The target was an HTH marR-type domain-containing protein.

Target sequence: MSESPDLPSSIGVLLRLLNQNFSMHVGQALAEAGFGDLGQMHSNVFTFVPEEGIQVSELATLARVRKQTMAQAVEELEKRGYIERHPDPSDKRGRLVFLTEKGKQVRPTAMQAGEKVEAHWSELLGEKELEDLRRLLQTLLRKLSEEGPA

Starting binder sequence: SAARQRRIKELVADVLYRNKDKYYGSDAWEILRELLFAYLAYRAARRLHGADSPETRRAYRRFRRAARAAASNPPIRDDPALRALARLVLG

The predicted pose of the binder on its target:
């Protein structure tokens, strides 16, 4: 018997296991950088907060969550130093959410961690082989998007 | 007009909602992210400086460039909300 573990034949299961490996290593890198106090619900904030700021109600709309749920996430992030709030000059009753310097580092840190995971996978599989895999995945996704929802 | 601005807002939201998880981490995702940020900058400029200010015209040009980039991107260009947005903003 091969000393390699038996692996599932389902492409769906293979993709899930690969994504779990990728996400675990990115999460470890975030924790090592001092961002280990972030959960899944916080990611939309770092994705959707522009330099000009955004109101909590807009963030909730973009994330498709209730305003109160987003408000709780924003309060946690403010307490932890990732964001700050300032009065909205165009709406005297509103407040704009901004990323702090700490908050601005979260997304680049996660992206850099992802690049390191891919570099490691390239060492394990081979650079050409990883590039071939990338192209096949991209090709499949393109073909699925061409079908449309019809 | 107010109706036009509401429609633009709805279309940008629909484009992001339909595509945000599908293309995460790709070049298409960065194009969609820029579309969102350019729209929010345009909206902020309108609120702070009025519809006809130099600041708003500059932000609108950025928004139009972002819409054109998205409308030219093969993975996302056929999204119905993006096509409607492009017709409204690019002519």
């Amino acid at each position: 018997m091969s000393e390699s573990p038996d692996l599932p034949s389902s492409i769906g299961v293979l993709l899930r296991l690969l994504n779990q490996n990728f996400s675990m290593h990115v999460g470890q890198a975030l924790a090592e950088a001092g961002f280990g106090d972030l959960g899944q619900m916080h990611s939309n904030v770092f994705t959707f907060v522009p330099e000009e700021g955004i109101q909590v109600s807009e963030l909730a709309t973009l994330a498709r969550v209730r305003k109160q749920t987003m408000a709780q996430a924003v309060e946690e992030l403010e307490k932890r130093g990732y964001i700050e709030r300032h009065p909205d000059p165009s709406d005297k009753r509103g407040r704009l959410v901004f990323l702090t310097e700490k908050g601005k580092q979260v997304r680049p840190t996660a992206m850099q961690a992802g690049e390191k995971v891919e570099a490691h996978w390239s060492e394990l599989l081979g650079e050409k082989e990883l590039e071939d895999l990338r192209r096949l995945l991209q090709t499949l996704l393109r073909k699925l998007s061409e079908e449309g929802p019809a | 007009s107010a109706a036009r601005q509401r429609r633009i807002k709805e279309l940008v939201a629909d484009v992001l909602y339909r595509n945000k998880d599908k293309y995460y981490g790709s070049d298409a995702w960065e194009i969609l992210r820029e579309l969102l940020f350019a729209y929010l900058a345009y909206r902020a400029a309108r609120r702070l400086h009025g519809a006809d200010s130099p600041e708003t015209r500059r932000a609108y040009r950025r928004f139009r460039r972002a819409a054109r980039a998205a409308a030219s991107n093969p993975p996302i260009r056929d999204d119905p909300a993006l096509r409607a947005l492009a017709r409204l903003v690019l002519g």

All structures and binding effects described here were predicted by computation, and none was measured.

Trial 1 changed the binder's aspartate 14 to glutamate and tyrosine 17 to histidine in helix 1, and arginine 33 to lysine in helix 2. The starting design, as yet the running best, had no reliable placement on the target, so no contacts could be assigned. The variant was predicted to underperform it in binding and was set aside. It could not be placed either, leaving the decline unexplained.

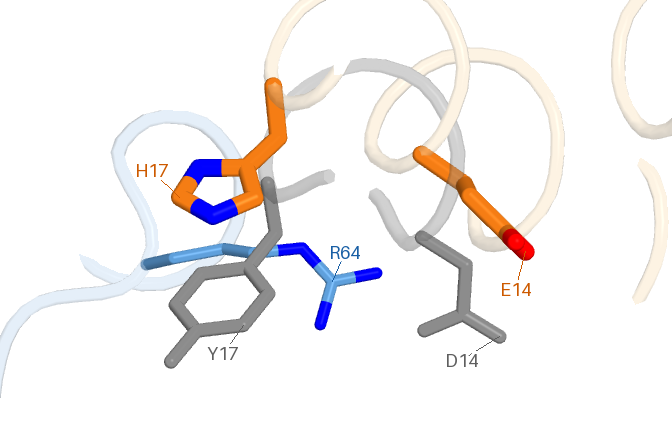
Tyrosine 17 to histidine and aspartate 14 to glutamate near target Arg64, with old side chains gray, new ones orange and target residues blue. Throughout, dashed lines are the polar contacts of just the one model drawn; some don't hold up in repeat predictions, and the text doesn't count them.

Trial 2 changed lysine 22 to histidine and tyrosine 23 to phenylalanine in helix 1, and leucine 40 to glutamate in helix 2, all without known partners. Had these changes been adopted, the target was expected to be held about equally tightly. The binding geometry remained uncertain, and the starting design stayed.

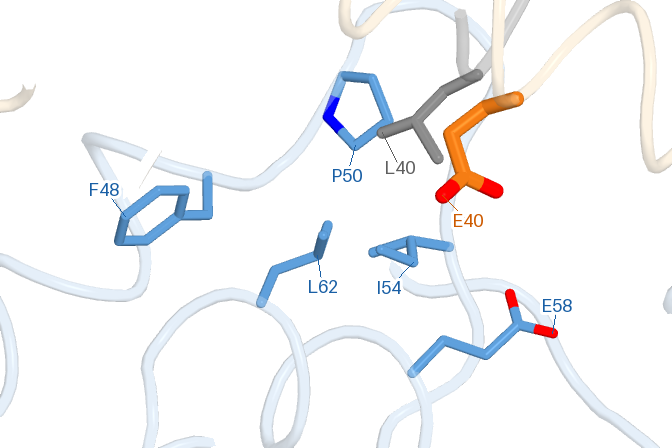
Leucine 40 to glutamate, with target Phe48, Pro50, Ile54, Glu58 and Leu62.

Trial 3 changed only alanine 13 to tyrosine, at a helix 1 position with no established contacts. In this binder, the change boosted predicted binding, and the variant became the running best. The complex now had a defined arrangement, in which Tyr13 hydrogen-bonded to target Glu58 and lay against target Thr61 and Leu62. The ring probably supplied an anchor, covering a helical surface beyond the reach of a methyl group.

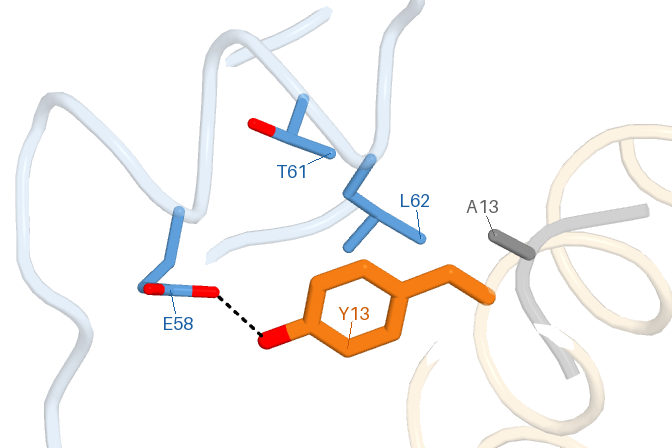
Alanine 13 to tyrosine, with target Glu58, Thr61 and Leu62.

Trial 4 changed aspartate 14 to glutamate and, in helix 2, glutamate 30 to aspartate and arginine 47 to isoleucine. Asp14 and Glu30 had formed salt bridges with target Arg64 and Arg107, respectively, while Arg47 had rested on target Ser90. The variant fell far short of the running best in predicted binding and had no dependable placement. Both acid exchanges preserved charge but altered reach, which may have strained the salt bridges, although the loss of Arg47 could also have been responsible.

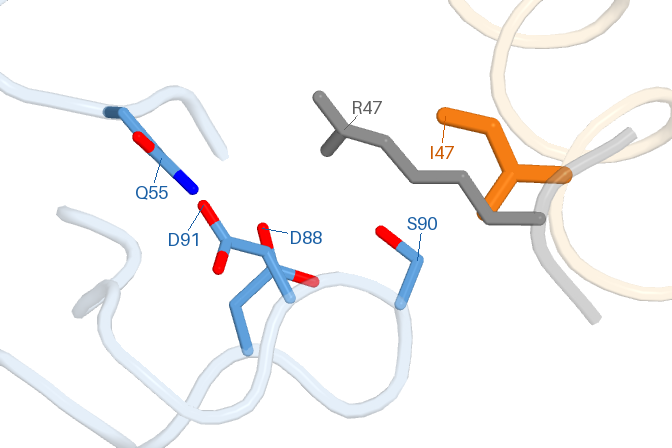
Arginine 47 to isoleucine, with target Gln55, Asp88, Ser90 and Asp91.

Trial 5 changed tyrosine 13 to leucine, glycine 25 to serine and arginine 33 to proline. Tyr13 had engaged target Glu58, Thr61 and Leu62, and Gly25, in a loop, had grazed target Met111. Arg33 had hydrogen-bonded to the backbone of target Thr47 while lying against the like-charged target Arg107. With these changes, the modelled hold on the target was far weaker, and no clear arrangement survived. Removing the ring may have loosened the anchor, and proline, lacking an amide hydrogen, may have distorted helix 2.

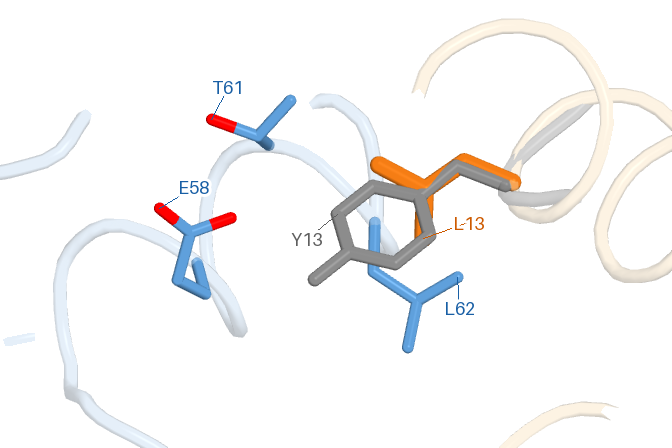
Tyrosine 13 to leucine, overlaid on the earlier design's pose, with target Glu58, Thr61 and Leu62.

Trial 6 changed glycine 25 to phenylalanine, where the loop had only skimmed target Met111. This single change reduced predicted binding. Phe25 did settle against target Ala110 and Met111, but binder Arg47 lost its contact with target Ser90. The bulkier residue may have shifted the binder or constrained a loop that needed glycine's flexibility, so that a local gain carried a cost elsewhere.

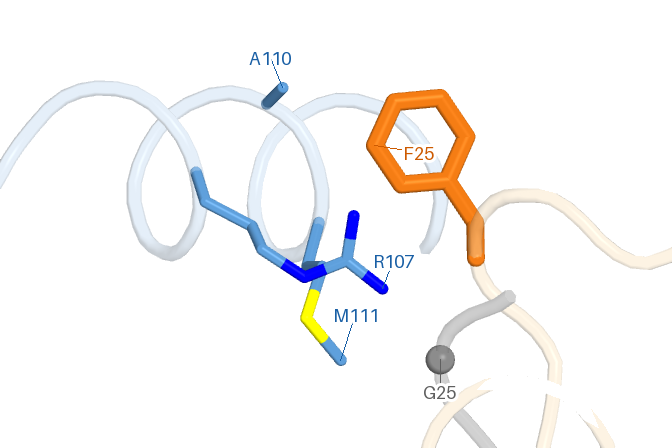
Glycine 25 to phenylalanine, with target Arg107, Ala110 and Met111.

Trial 7 changed tyrosine 24 to glutamine in the loop, and leucine 36 to glutamate and phenylalanine 37 to tyrosine in helix 2. Tyr24 had hydrogen-bonded to target Arg107, while Leu36 and Phe37 had touched target Leu62 and Pro50, respectively. The binder carrying these changes was computed to underperform the running best by a wide margin. It could not be positioned reliably. Placing a carboxylate against a hydrophobic leucine was a plausible cause, though that change was not tested alone.

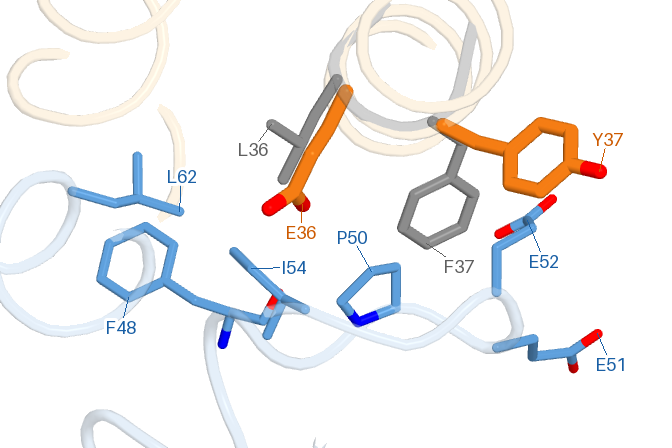
Phenylalanine 37 to tyrosine and leucine 36 to glutamate, overlaid on the earlier design's pose, with target Phe48, Pro50, Glu51, Glu52 and Leu62.

Trial 8 changed lysine 20 to isoleucine in helix 1, tyrosine 24 to phenylalanine and leucine 40 to phenylalanine. The old residues had met target Phe48, Arg107 and Pro50, in that order. Were the changes adopted, the target was predicted to be held more weakly. Phe40 spread over target Pro50, Ile54 and Leu62, but neither Ile20 nor Phe24 kept a stable contact. Binder Trp29 moved from target Phe48 to Arg107, and binder Arg62, in helix 3, lost its salt bridge with target Glu52. These losses apparently outweighed the added hydrophobic packing.

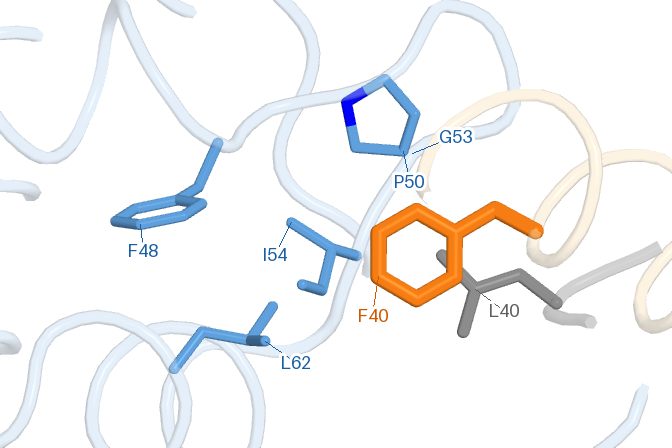
Leucine 40 to phenylalanine, with target Phe48, Pro50, Ile54 and Leu62.

Trial 9 changed tyrosine 13 to phenylalanine, tyrosine 17 to proline and phenylalanine 37 to asparagine. Tyr13 had hydrogen-bonded to target Glu58, Tyr17 had lain on target Ala63 and Arg64, and Phe37 on target Pro50. Together the changes greatly boosted predicted binding, giving a new running best. Phe13 gave up the hydrogen bond but contacted target Ile54, Glu58, Thr61 and Leu62, while Pro17 met target Phe48, Leu62 and Arg64. Asn37 stayed against target Pro50 and hydrogen-bonded to the backbone of target Glu51 and Glu52. A small amide plausibly suited this exposed loop backbone, although its share of the gain could not be separated.

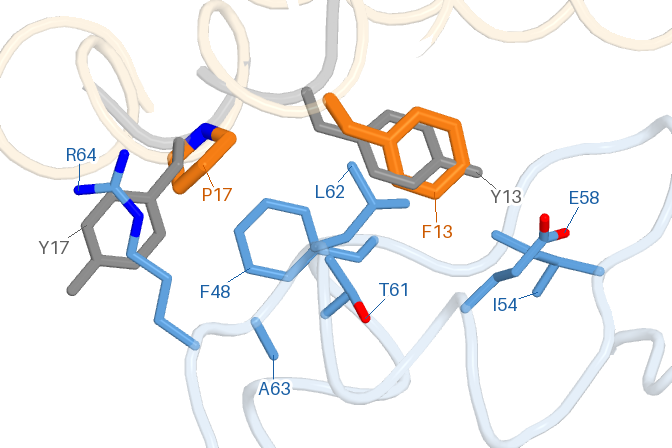
Tyrosine 13 to phenylalanine and tyrosine 17 to proline, with target Phe48, Ile54, Glu58, Thr61, Leu62 and Arg64.

Trial 10 changed lysine 20 to aspartate, lysine 22 to alanine and, in helix 2, arginine 43 to glutamate. Lys20 had lain along target Thr47 and Phe48, Lys22 had brushed target Ser145, and Arg43 had formed a salt bridge with target Glu58. This variant badly underperformed the running best in modelled binding and lacked a settled position. Charge reversal was the likely cause, since Glu43 would face an acid and Asp20 lacked lysine's long aliphatic stem.

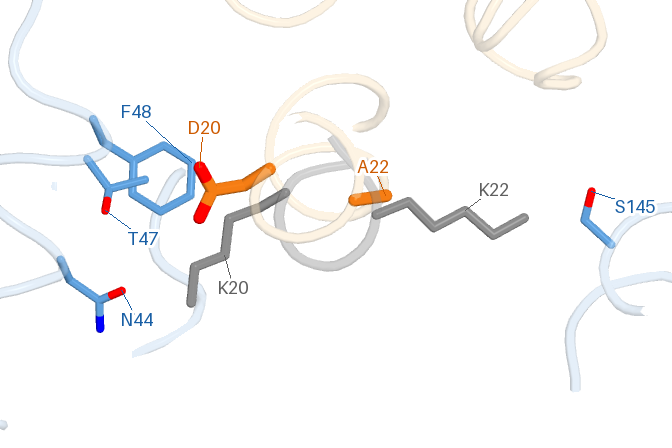
Lysine 20 to aspartate and lysine 22 to alanine, overlaid on the earlier design's pose, with target Asn44, Thr47, Phe48 and Ser145.

Trial 11 changed arginine 33 to valine, leucine 40 to histidine and alanine 44 to serine, all in helix 2. Arg33 had bonded to the backbone of target Thr47, Leu40 had covered target Pro50 and Glu52, and Ala44 had scarcely reached target Ser90. With this set, the target was expected to be held more weakly. Val33 only grazed target Arg107, His40 added target Ile54, and Ser44 remained marginal. Binder Asn37 and Arg62 both released target Glu52, the latter turning to Glu51. Relieving the repulsion near target Arg107 seemingly did not repay the lost polar bonds.

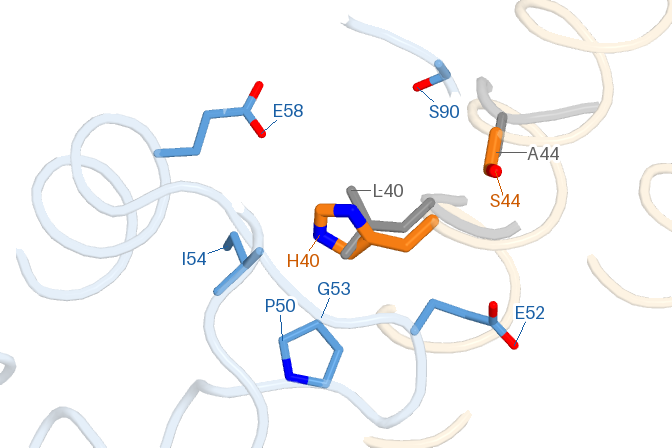
Leucine 40 to histidine and alanine 44 to serine, with target Pro50, Glu52, Ile54 and Ser90.

Trial 12 changed phenylalanine 13 to leucine, lysine 20 to histidine and, in helix 2, leucine 48 to histidine. Phe13 had covered the patch around target Leu62, Lys20 had touched target Thr47 and Phe48, and Leu48 target Pro89 and Ser90. In this binder, the changes sharply reduced predicted binding. Leu13 no longer reached target Ile54 or Thr61, His20 kept only target Phe48, and His48 had no lasting partner. Binder Tyr24 and Asn37 also lost hydrogen bonding, suggesting that thinner packing had loosened the wider interface.

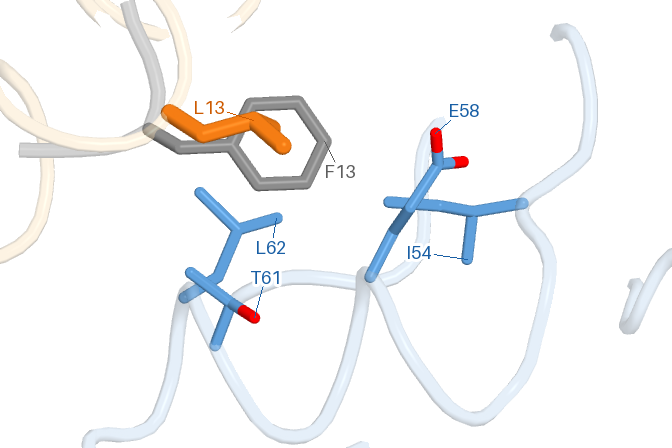
Phenylalanine 13 to leucine, with target Ile54, Glu58, Thr61 and Leu62.

Trial 13 changed proline 17 to tyrosine and arginine 18 to asparagine in helix 1, and alanine 44 to arginine. Pro17 had contacted target Phe48, Leu62 and Arg64, whereas Arg18 and Ala44 had merely brushed target Arg64 and Ser90, respectively. The variant was predicted to outperform the running best in binding and replaced it. Tyr17 returned to target Ala63 and Arg64, Asn18 stayed peripheral, and Arg44 formed both a salt bridge and a backbone hydrogen bond with target Glu52. That pairing, perhaps helped by removing proline from a helix, seemed to outweigh some lost packing at binder positions 20, 36 and 37.

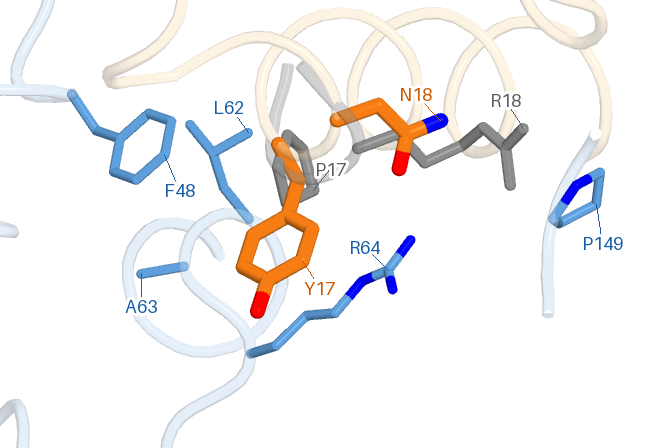
Proline 17 to tyrosine and arginine 18 to asparagine, with target Phe48, Leu62, Ala63 and Arg64.

Trial 14 changed tyrosine 17 to proline, tyrosine 24 to phenylalanine and asparagine 37 to serine. Tyr17 had rested on target Ala63 and Arg64, Tyr24 on target Arg107, and Asn37 had hydrogen-bonded to target Glu51 and Glu52. Adopting these changes was computed to weaken the hold on the target. Pro17 regained its former contacts, but Phe24 and Ser37 made only glancing ones. Since Pro17 had also appeared in an improved variant, serine's short reach or the missing hydroxyl at position 24 seemed the likelier cause.

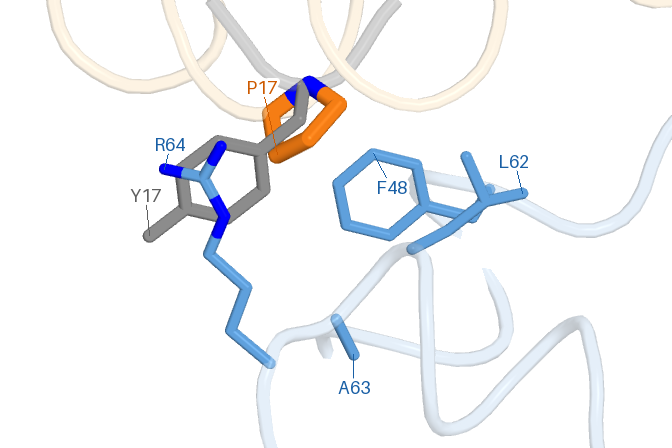
Tyrosine 17 to proline, with target Phe48, Leu62, Ala63 and Arg64.

Trial 15 changed lysine 9 to arginine and phenylalanine 13 to isoleucine in helix 1, and arginine 47 to glutamine. Lys9 had paired with target Glu58, Phe13 had covered target Glu58, Thr61 and Leu62, and Arg47 had touched target Ser90. The changes greatly reduced predicted binding. Yet Arg9 kept the salt bridge, Gln47 added a hydrogen bond to target Ser90, and Ile13 lost only target Glu58. The contacts did not explain so large a drop, although it matched the other trials that removed the aromatic ring at position 13.

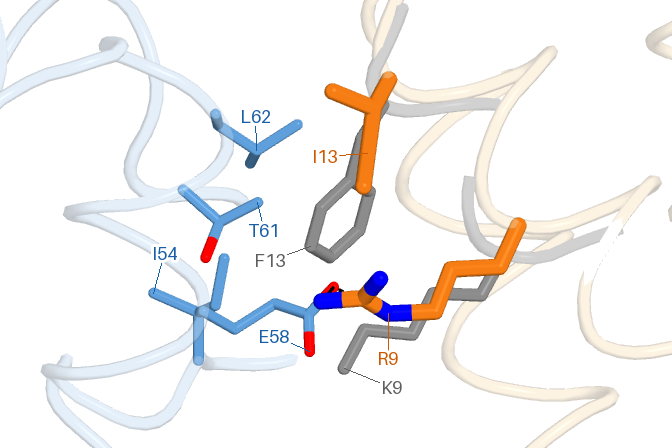
Phenylalanine 13 to isoleucine and lysine 9 to arginine, with target Ile54, Glu58, Thr61 and Leu62.

The best design overall was that of trial 13, with a confidently modelled interface and far better predicted binding than the start. Its net changes were alanine 13 to phenylalanine, arginine 18 to asparagine, phenylalanine 37 to asparagine and alanine 44 to arginine.

Final binder sequence: SAARQRRIKELVFDVLYNNKDKYYGSDAWEILRELLNAYLAYRRARRLHGADSPETRRAYRRFRRAARAAASNPPIRDDPALRALARLVLG

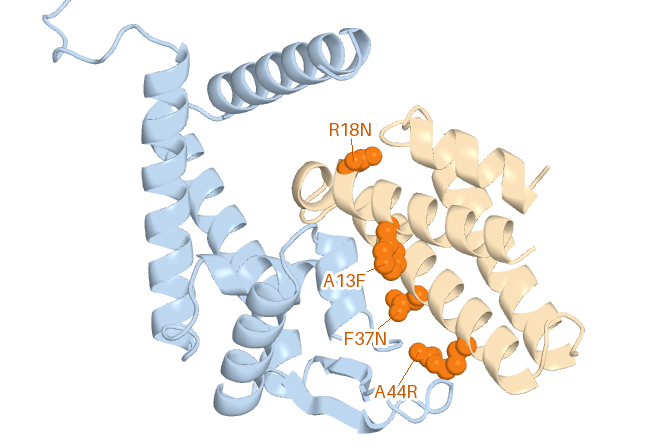
The final complex, with the target pale blue, the binder pale orange and side chains that differ from the start as orange spheres.

The predictions most clearly favored an aromatic ring at binder position 13, against target Glu58, Thr61 and Leu62. Along the target loop from Pro50 to Glu52, they favored leucines at binder positions 36 and 40 for packing and asparagine at 37 for backbone hydrogen bonds. Complementary charges surrounded this core: binder Lys9 and Arg43 met target Glu58, Arg33 met target Glu51, Arg44 and Arg62 met target Glu52, and Asp14 met target Arg64. Binder Lys20 and Trp29 covered target Phe48, with Tyr24 against target Arg107, while position 17 accommodated either tyrosine or proline.

The predictions disfavored phenylalanine at binder position 25. On the less certain evidence of combined changes, they also disfavored aliphatic residues at 13, acids at 20, 36 or 43, and replacement of Tyr24 or Arg33.